# Fitting a minibinder to the PH domain of a Bud4 homolog

A surface that mixes exposed aromatic and aliphatic side chains with charged ones poses a chemical problem: a binder must cover the nonpolar patches without stranding polar groups away from water. The target here, the PH domain of the bud site selection protein 4 homolog from Eremothecium gossypii, presented such a surface. All structures and outcomes below were predicted by computation, and none was tested experimentally.

Target sequence: AIAMEGFMWQEGGDTEVLKRRYFTLNGTQLVAHHEITKKPKAMINLLRVEKLLTEAEISREMLSSSSRCFTDLVLLHECFVLFFENGEEIMFNPDTKTEKLEWIEKLRKVIE

Starting minibinder, 86 residues: QIERVLDYLENGPDGGPPTYNDHFFAARKGVYLVEYLRDARSPEDLASAARARRIARRALAEMKRRGPKHPRTDLAAIAKYEAVLQ

Structure prediction before any mutation:
């Protein structure tokens, strides 16, 4: 069964550029689908996720550092990032704060 | 810092003609920058806020001209962004 679905912008993982995709959360797999055709483009294995950091958590780290960058804070607005065991990072930018919070809640239930 | 973000939003990620989704993203982040800079005082920050507003308005106009790709989602976003830019 699908626990969550919706549009998000993605950067990282199987794509090097920012792309808008449709996502479905199915068990331990987060499936990225083509925005229009809905064809699956990638499967993201949540079992390999080391941690999920929210925009607030990342911003807090940046604010506590002497190297804080305003540009990064603006681009991270309404984002969360999945950090994988192999060092890869995937940034997701949901459409709204409500969707961001729901995605985070559902994803953490799988990751933790 | 802000100037590089504005260049990115205005010119697109690969330097080619902006797609509908490039405009959508530019509108979203342009509106956020307008709100972030609402209390700007320095000449540099005031200029950045004005530029962000122009980028967002142009992007919204292009989204509307091309027609919303996903009507329910995109029309709601356009209405929200236009309210901020008034």

Each candidate was made from the running best, initially the starting design, and compared with it. All replacements were in the binder.

## 1. Leucines at positions 28 and 29

The first candidate changed R to L at position 28 and K to L at position 29, in helix 2. R28 had packed on target W9, formed a salt bridge with D95 and hydrogen-bonded to the P94 and D95 backbone. K29 had hydrogen-bonded to target N93 and the L75 and H77 backbone.

The candidate was predicted to bind worse and was dropped. No reliable binding arrangement emerged. Leucine side chains cannot form these polar bonds, but neither replacement could be blamed individually.

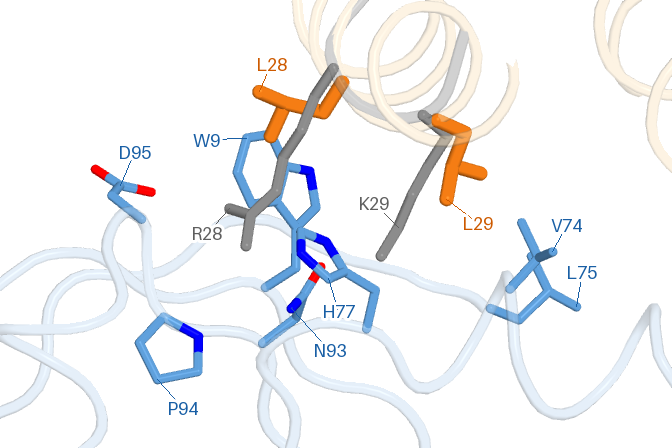
R to L at position 28 and K to L at position 29, overlaid on the earlier pose near target W9, N93 and D95, with old side chains gray, new ones orange and target residues blue. Each close-up shows one of several predicted models, with close polar atoms joined by dashes; the discussion ignores those that don't recur across predictions.

## 2. Methionine at position 29

Replacing K with M at position 29 removed the amine that bonded to target N93 and the nearby backbone. The modelled interaction got weaker, and the starting design stayed. The binder's placement was uncertain; a long nonpolar chain may have fitted poorly among those polar groups.

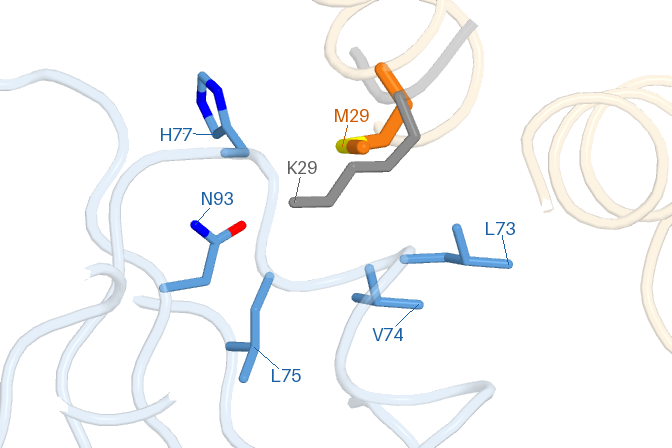
K to M at position 29, near target L75, H77 and N93.

## 3. Isoleucine at position 70

H to I at position 70 altered a loop residue that lay against target F7 and hydrogen-bonded to target E35. This candidate was expected to be a weaker binder and was set aside. It gave no dependable pose, but a branched aliphatic group was plausibly a poor substitute for a flat ring.

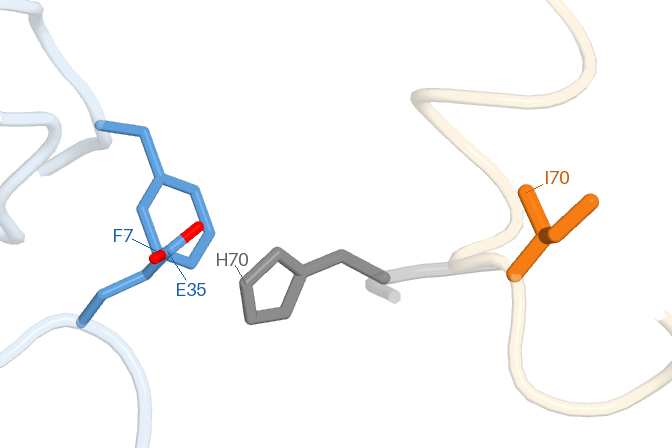
H to I at position 70, overlaid on the earlier pose beside target F7 and E35.

## 4. Lysine at position 28

R to K at position 28 kept the positive charge beside target W9, P94 and D95. The candidate was predicted to bind better and became the running best.

Lysine packed against target W9, N93 and D95 and hydrogen-bonded to N93. Elsewhere, binder F24 reached target D95, binder D74 paired with target R20, and binder K80 met target T96. The smaller charged group may have let neighboring surfaces settle together.

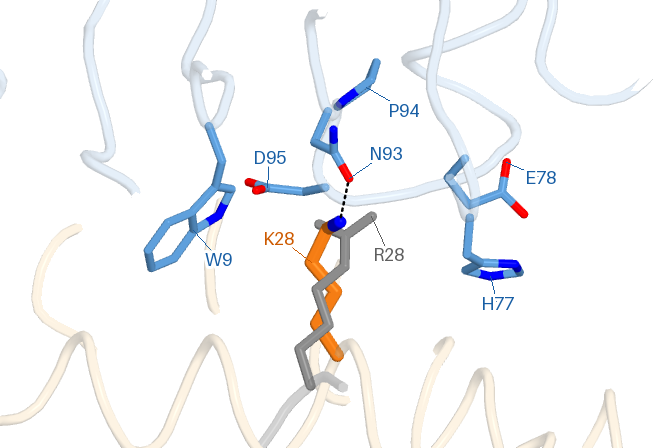
R to K at position 28, among target W9, N93 and D95.

## 5. Glutamate at position 80

In helix 4, K to E at position 80 reversed the charge of a residue resting on target T96. Predicted binding was essentially unchanged, so lysine stayed. Glutamate also rested on T96, suggesting that charge mattered little here in this design.

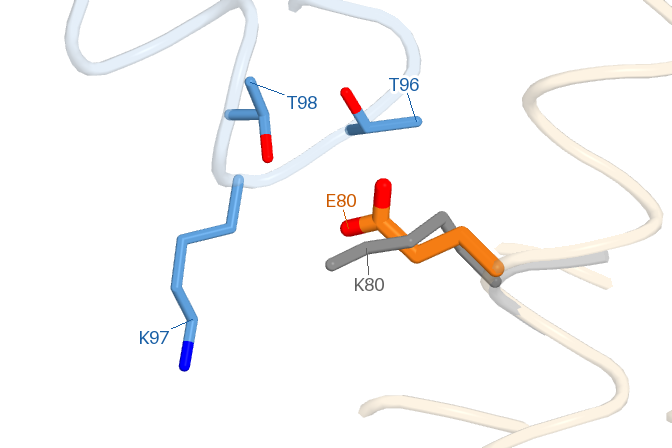
K to E at position 80, beside target T96, K97 and T98.

## 6. Tryptophan at position 1, isoleucine at position 25

This candidate combined Q to W at position 1 with F to I at position 25. The terminal glutamine had touched target F70, while F25, in helix 2, covered target W9 and L18.

The modelled interaction weakened, and neither replacement was kept. Losing aromatic packing was a possible cause, but the pose was unreliable and the two effects were inseparable.

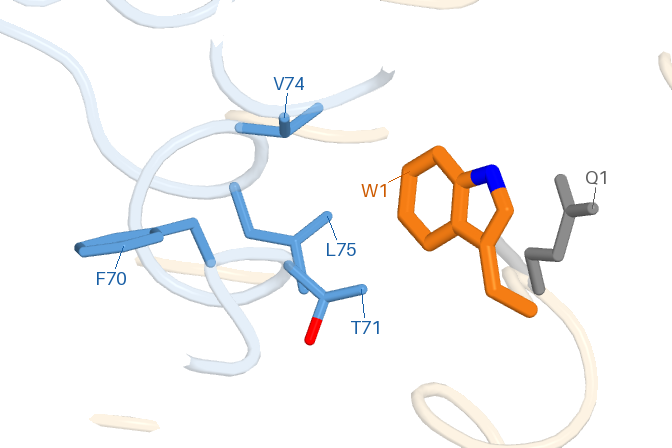
Q to W at position 1, near target F70, V74 and L75.

## 7. Alanine at position 29

K to A at position 29 shortened a side chain that hydrogen-bonded to target N93 and the L75 backbone. The result was expected to be a much stronger binder and became the running best.

Alanine only grazed target H77, while binder I2 gained packing on target L76 and binder R4 a salt bridge with target D72. Given methionine's result, relief of crowding seemed a likelier explanation than removal of charge alone.

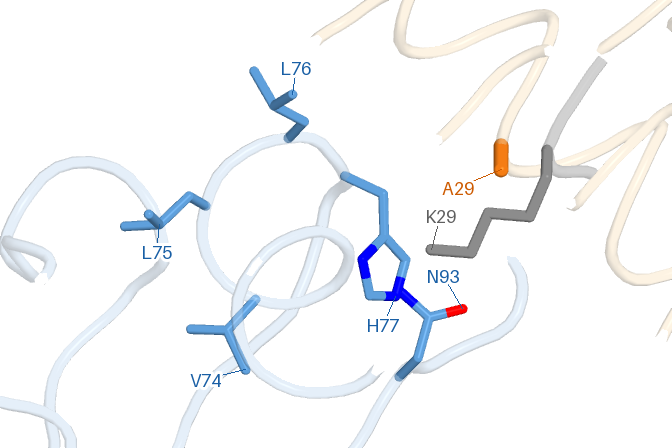
K to A at position 29, near target L75, H77 and N93.

## 8. Arginine at position 32

Y to R at position 32 replaced a helix 2 ring that packed on target E55, L76, H77 and E78 and hydrogen-bonded to E55. The candidate was predicted to bind far worse, and tyrosine was retained.

The binder shifted, with arginine bonding to target N93 and the D95 backbone, while binder I2 and F24 lost contacts. The new bonds apparently could not compensate for the lost packing.

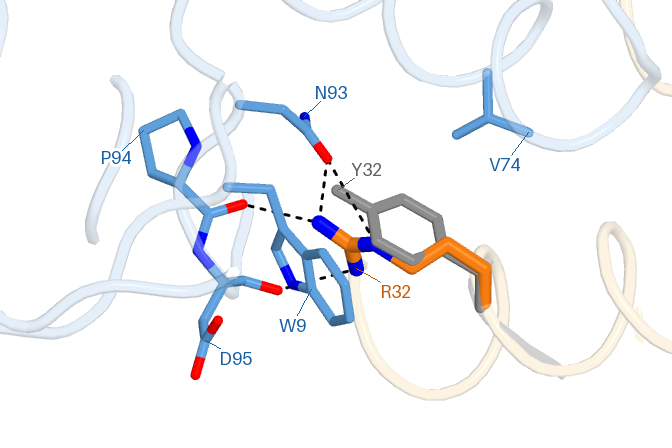
Y to R at position 32, with the old binder overlaid on the new pose near target W9, N93 and D95.

## 9. Serine at position 73, glutamate at position 80

Two helix 4 replacements came together: T to S at position 73, which touched target F7, and K to E at position 80, which packed on target T96 and hydrogen-bonded to T98. The modelled interaction got stronger, and both were carried forward.

Serine still touched F7, while glutamate stayed on T96 and bonded to both the side chain and backbone of T98. Carboxylates often suit such helix beginnings. However, glutamate alone had been neutral in an earlier design, so neither replacement could take sole credit.

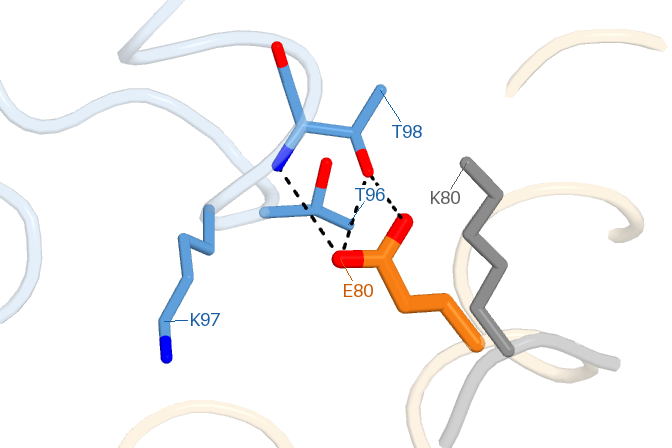
K to E at position 80, alongside target T96, K97 and T98.

## 10. Serine at position 21, glutamine at position 80

N to S at position 21 accompanied E to Q at position 80. N21, in helix 2, had touched target W9 and hydrogen-bonded to target E35; E80 had engaged target T96 and T98. Predicted to bind worse, the pair was discarded.

Serine retained W9 but lost the E35 bond. Glutamine bonded to T96 and T98 but no longer to the T98 backbone. Either loss could have contributed.

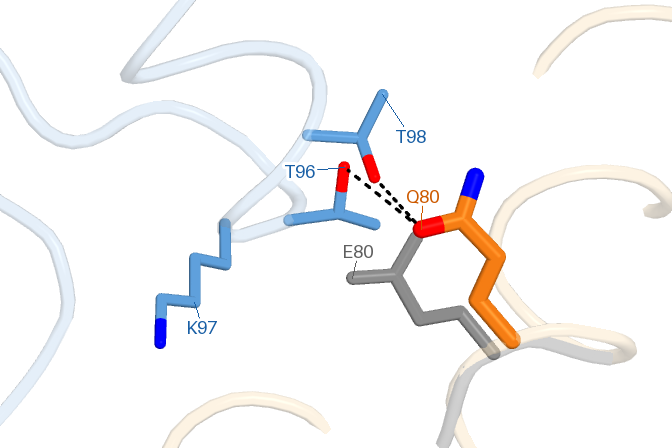
E to Q at position 80, beside target T96 and T98.

## 11. Alanine at position 32

Y to A at position 32 removed the ring that now lay across target V74, H77 and E78. The modelled interaction got weaker, so tyrosine stayed. Alanine reached only H77. Together with the arginine result, this suggested that the patch favored a broad aromatic surface.

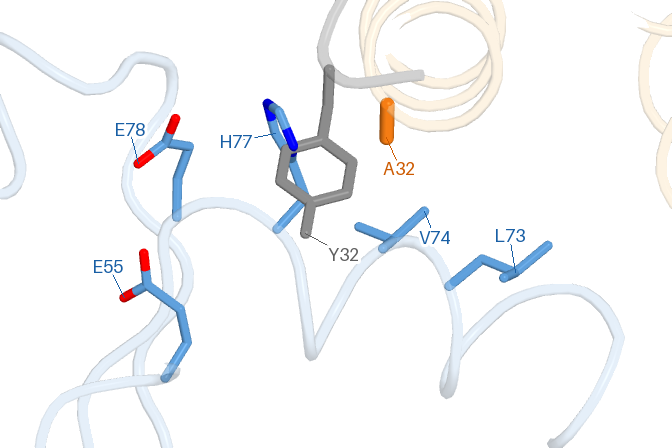
Y to A at position 32, facing target V74, H77 and E78.

## 12. Tryptophan at position 70

H to W at position 70 enlarged the ring contacting target F7 and E35. Predicted binding held about level, and the running best stood. Tryptophan preserved that packing and the E35 hydrogen bond and also reached target I36, an addition that apparently offered little.

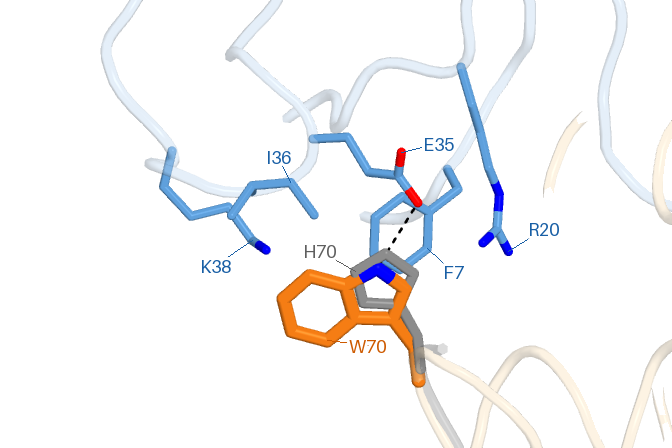
H to W at position 70, near target F7, E35 and I36.

## 13. Phenylalanine at position 70

H to F at position 70 kept a ring beside target F7 but removed the group that hydrogen-bonded to target E35. The candidate was expected to bind about equally well and was not adopted. Phenylalanine packed on target F7, E35 and I36. Since isoleucine had fared worse, ring shape probably mattered more than the hydrogen bond.

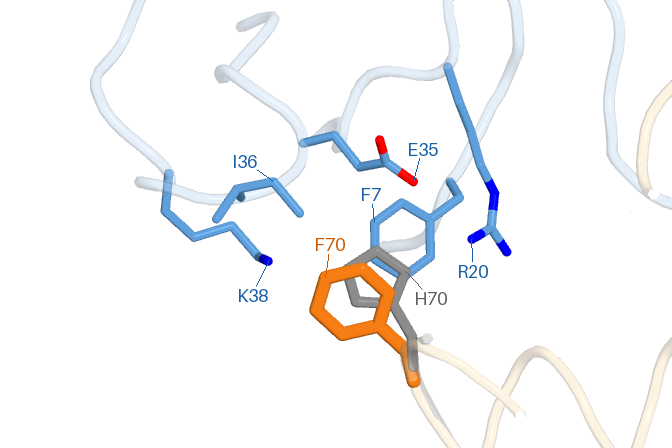
H to F at position 70, near target F7, E35 and I36.

## 14. Threonine at position 28

K to T at position 28 replaced a lysine that now packed on target W9, H77 and D95 and hydrogen-bonded to H77, N93 and the P94 backbone. The modelled interaction became far weaker, and lysine remained. No convincing pose was found; short, neutral threonine probably could not reach the same partners.

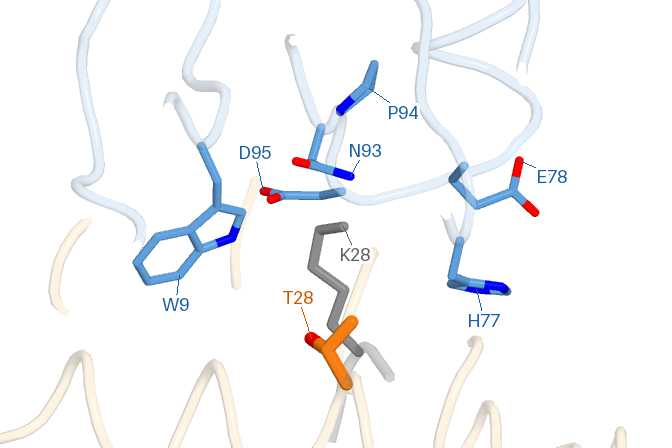
K to T at position 28, among target W9, H77, N93 and P94.

## 15. Tyrosine at position 69

K to Y at position 69 changed a loop residue that formed a salt bridge with target E35 and leaned on target I36. This candidate was expected to be a weaker binder and was dropped. Tyrosine merely brushed E35, so the lost charge pairing and packing were the likely cost.

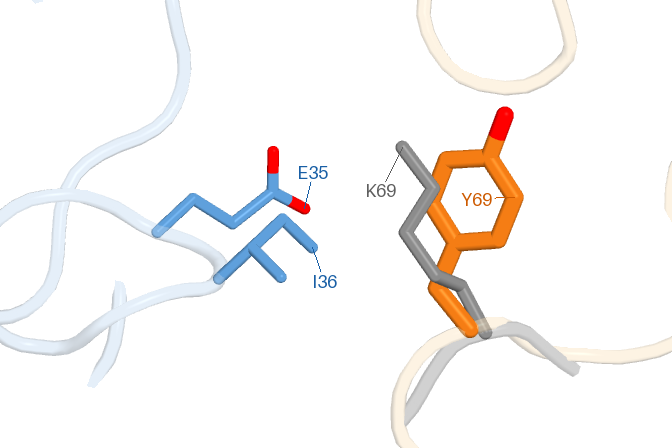
K to Y at position 69, beside target E35 and I36.

## 16. Asparagine at position 69, valine at position 70

K to N at position 69 and H to V at position 70 altered neighbors that together contacted target F7, E35 and I36. The candidate was predicted to bind far worse, and neither replacement was kept.

Neither new residue held a consistent target contact, and binder E80 and Y81 lost contacts too. Releasing the loop may have loosened helix 4 from the target.

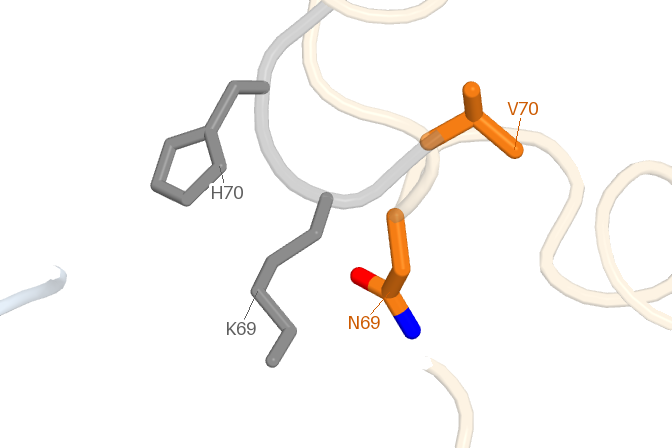
K to N at position 69 and H to V at position 70, with the old binder overlaid on the new pose and no target residue near enough to draw.

## 17. Aspartate at position 28

K to D at position 28 reversed the charge lying among target W9, H77, N93, P94 and D95. A much weaker binder was predicted, leaving the running best unchanged. The complex could not be modelled reliably, but aspartate lacks lysine's reach and donor group and may have repelled D95.

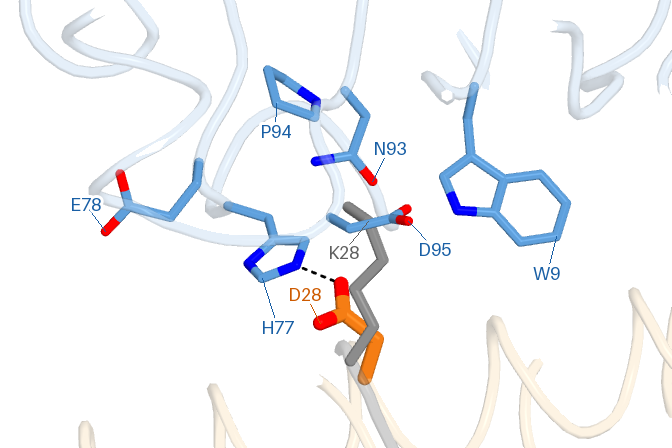
K to D at position 28, near target W9, N93 and D95.

## 18. Lysine at position 4

In helix 1, R to K at position 4 changed the salt-bridge partner of target D72. The modelled interaction stayed about the same, and arginine was retained. Lysine made no persistent target contact, suggesting that this bridge contributed little.

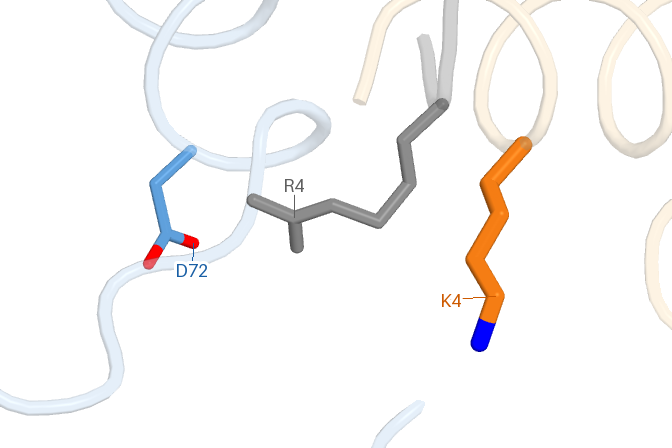
R to K at position 4, near target D72.

## What the predictions favored

Candidate 9 was the best overall and was predicted to bind far better than the start. It carried R to K at position 28, K to A at position 29, T to S at position 73 and K to E at position 80.

Final sequence: QIERVLDYLENGPDGGPPTYNDHFFAAKAGVYLVEYLRDARSPEDLASAARARRIARRALAEMKRRGPKHPRSDLAAIAEYEAVLQ

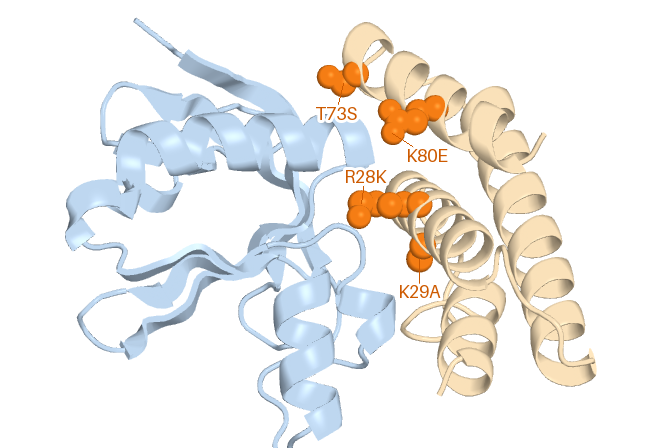
The final complex, with the target pale blue, the binder pale orange and side chains differing from the start shown as orange spheres.

Binder helix 2 carried the center of the interface. The predictions favored lysine at position 28, reaching target H77, N93 and P94, a small residue at 29, and tyrosine at 32 across target V74, H77 and E78. Binder F24 and F25 covered target W9, although neither was varied alone.

In the binder loop, the predictions favored lysine at 69 for target E35 and an aromatic ring at 70 for target F7. Binder S73 and E80 were supported as a pair. Choices to avoid were short side chains at 28, whether neutral or acidic, a long nonpolar one at 29, loss of the ring at 32 or 70, and loss of the positive charge at 69.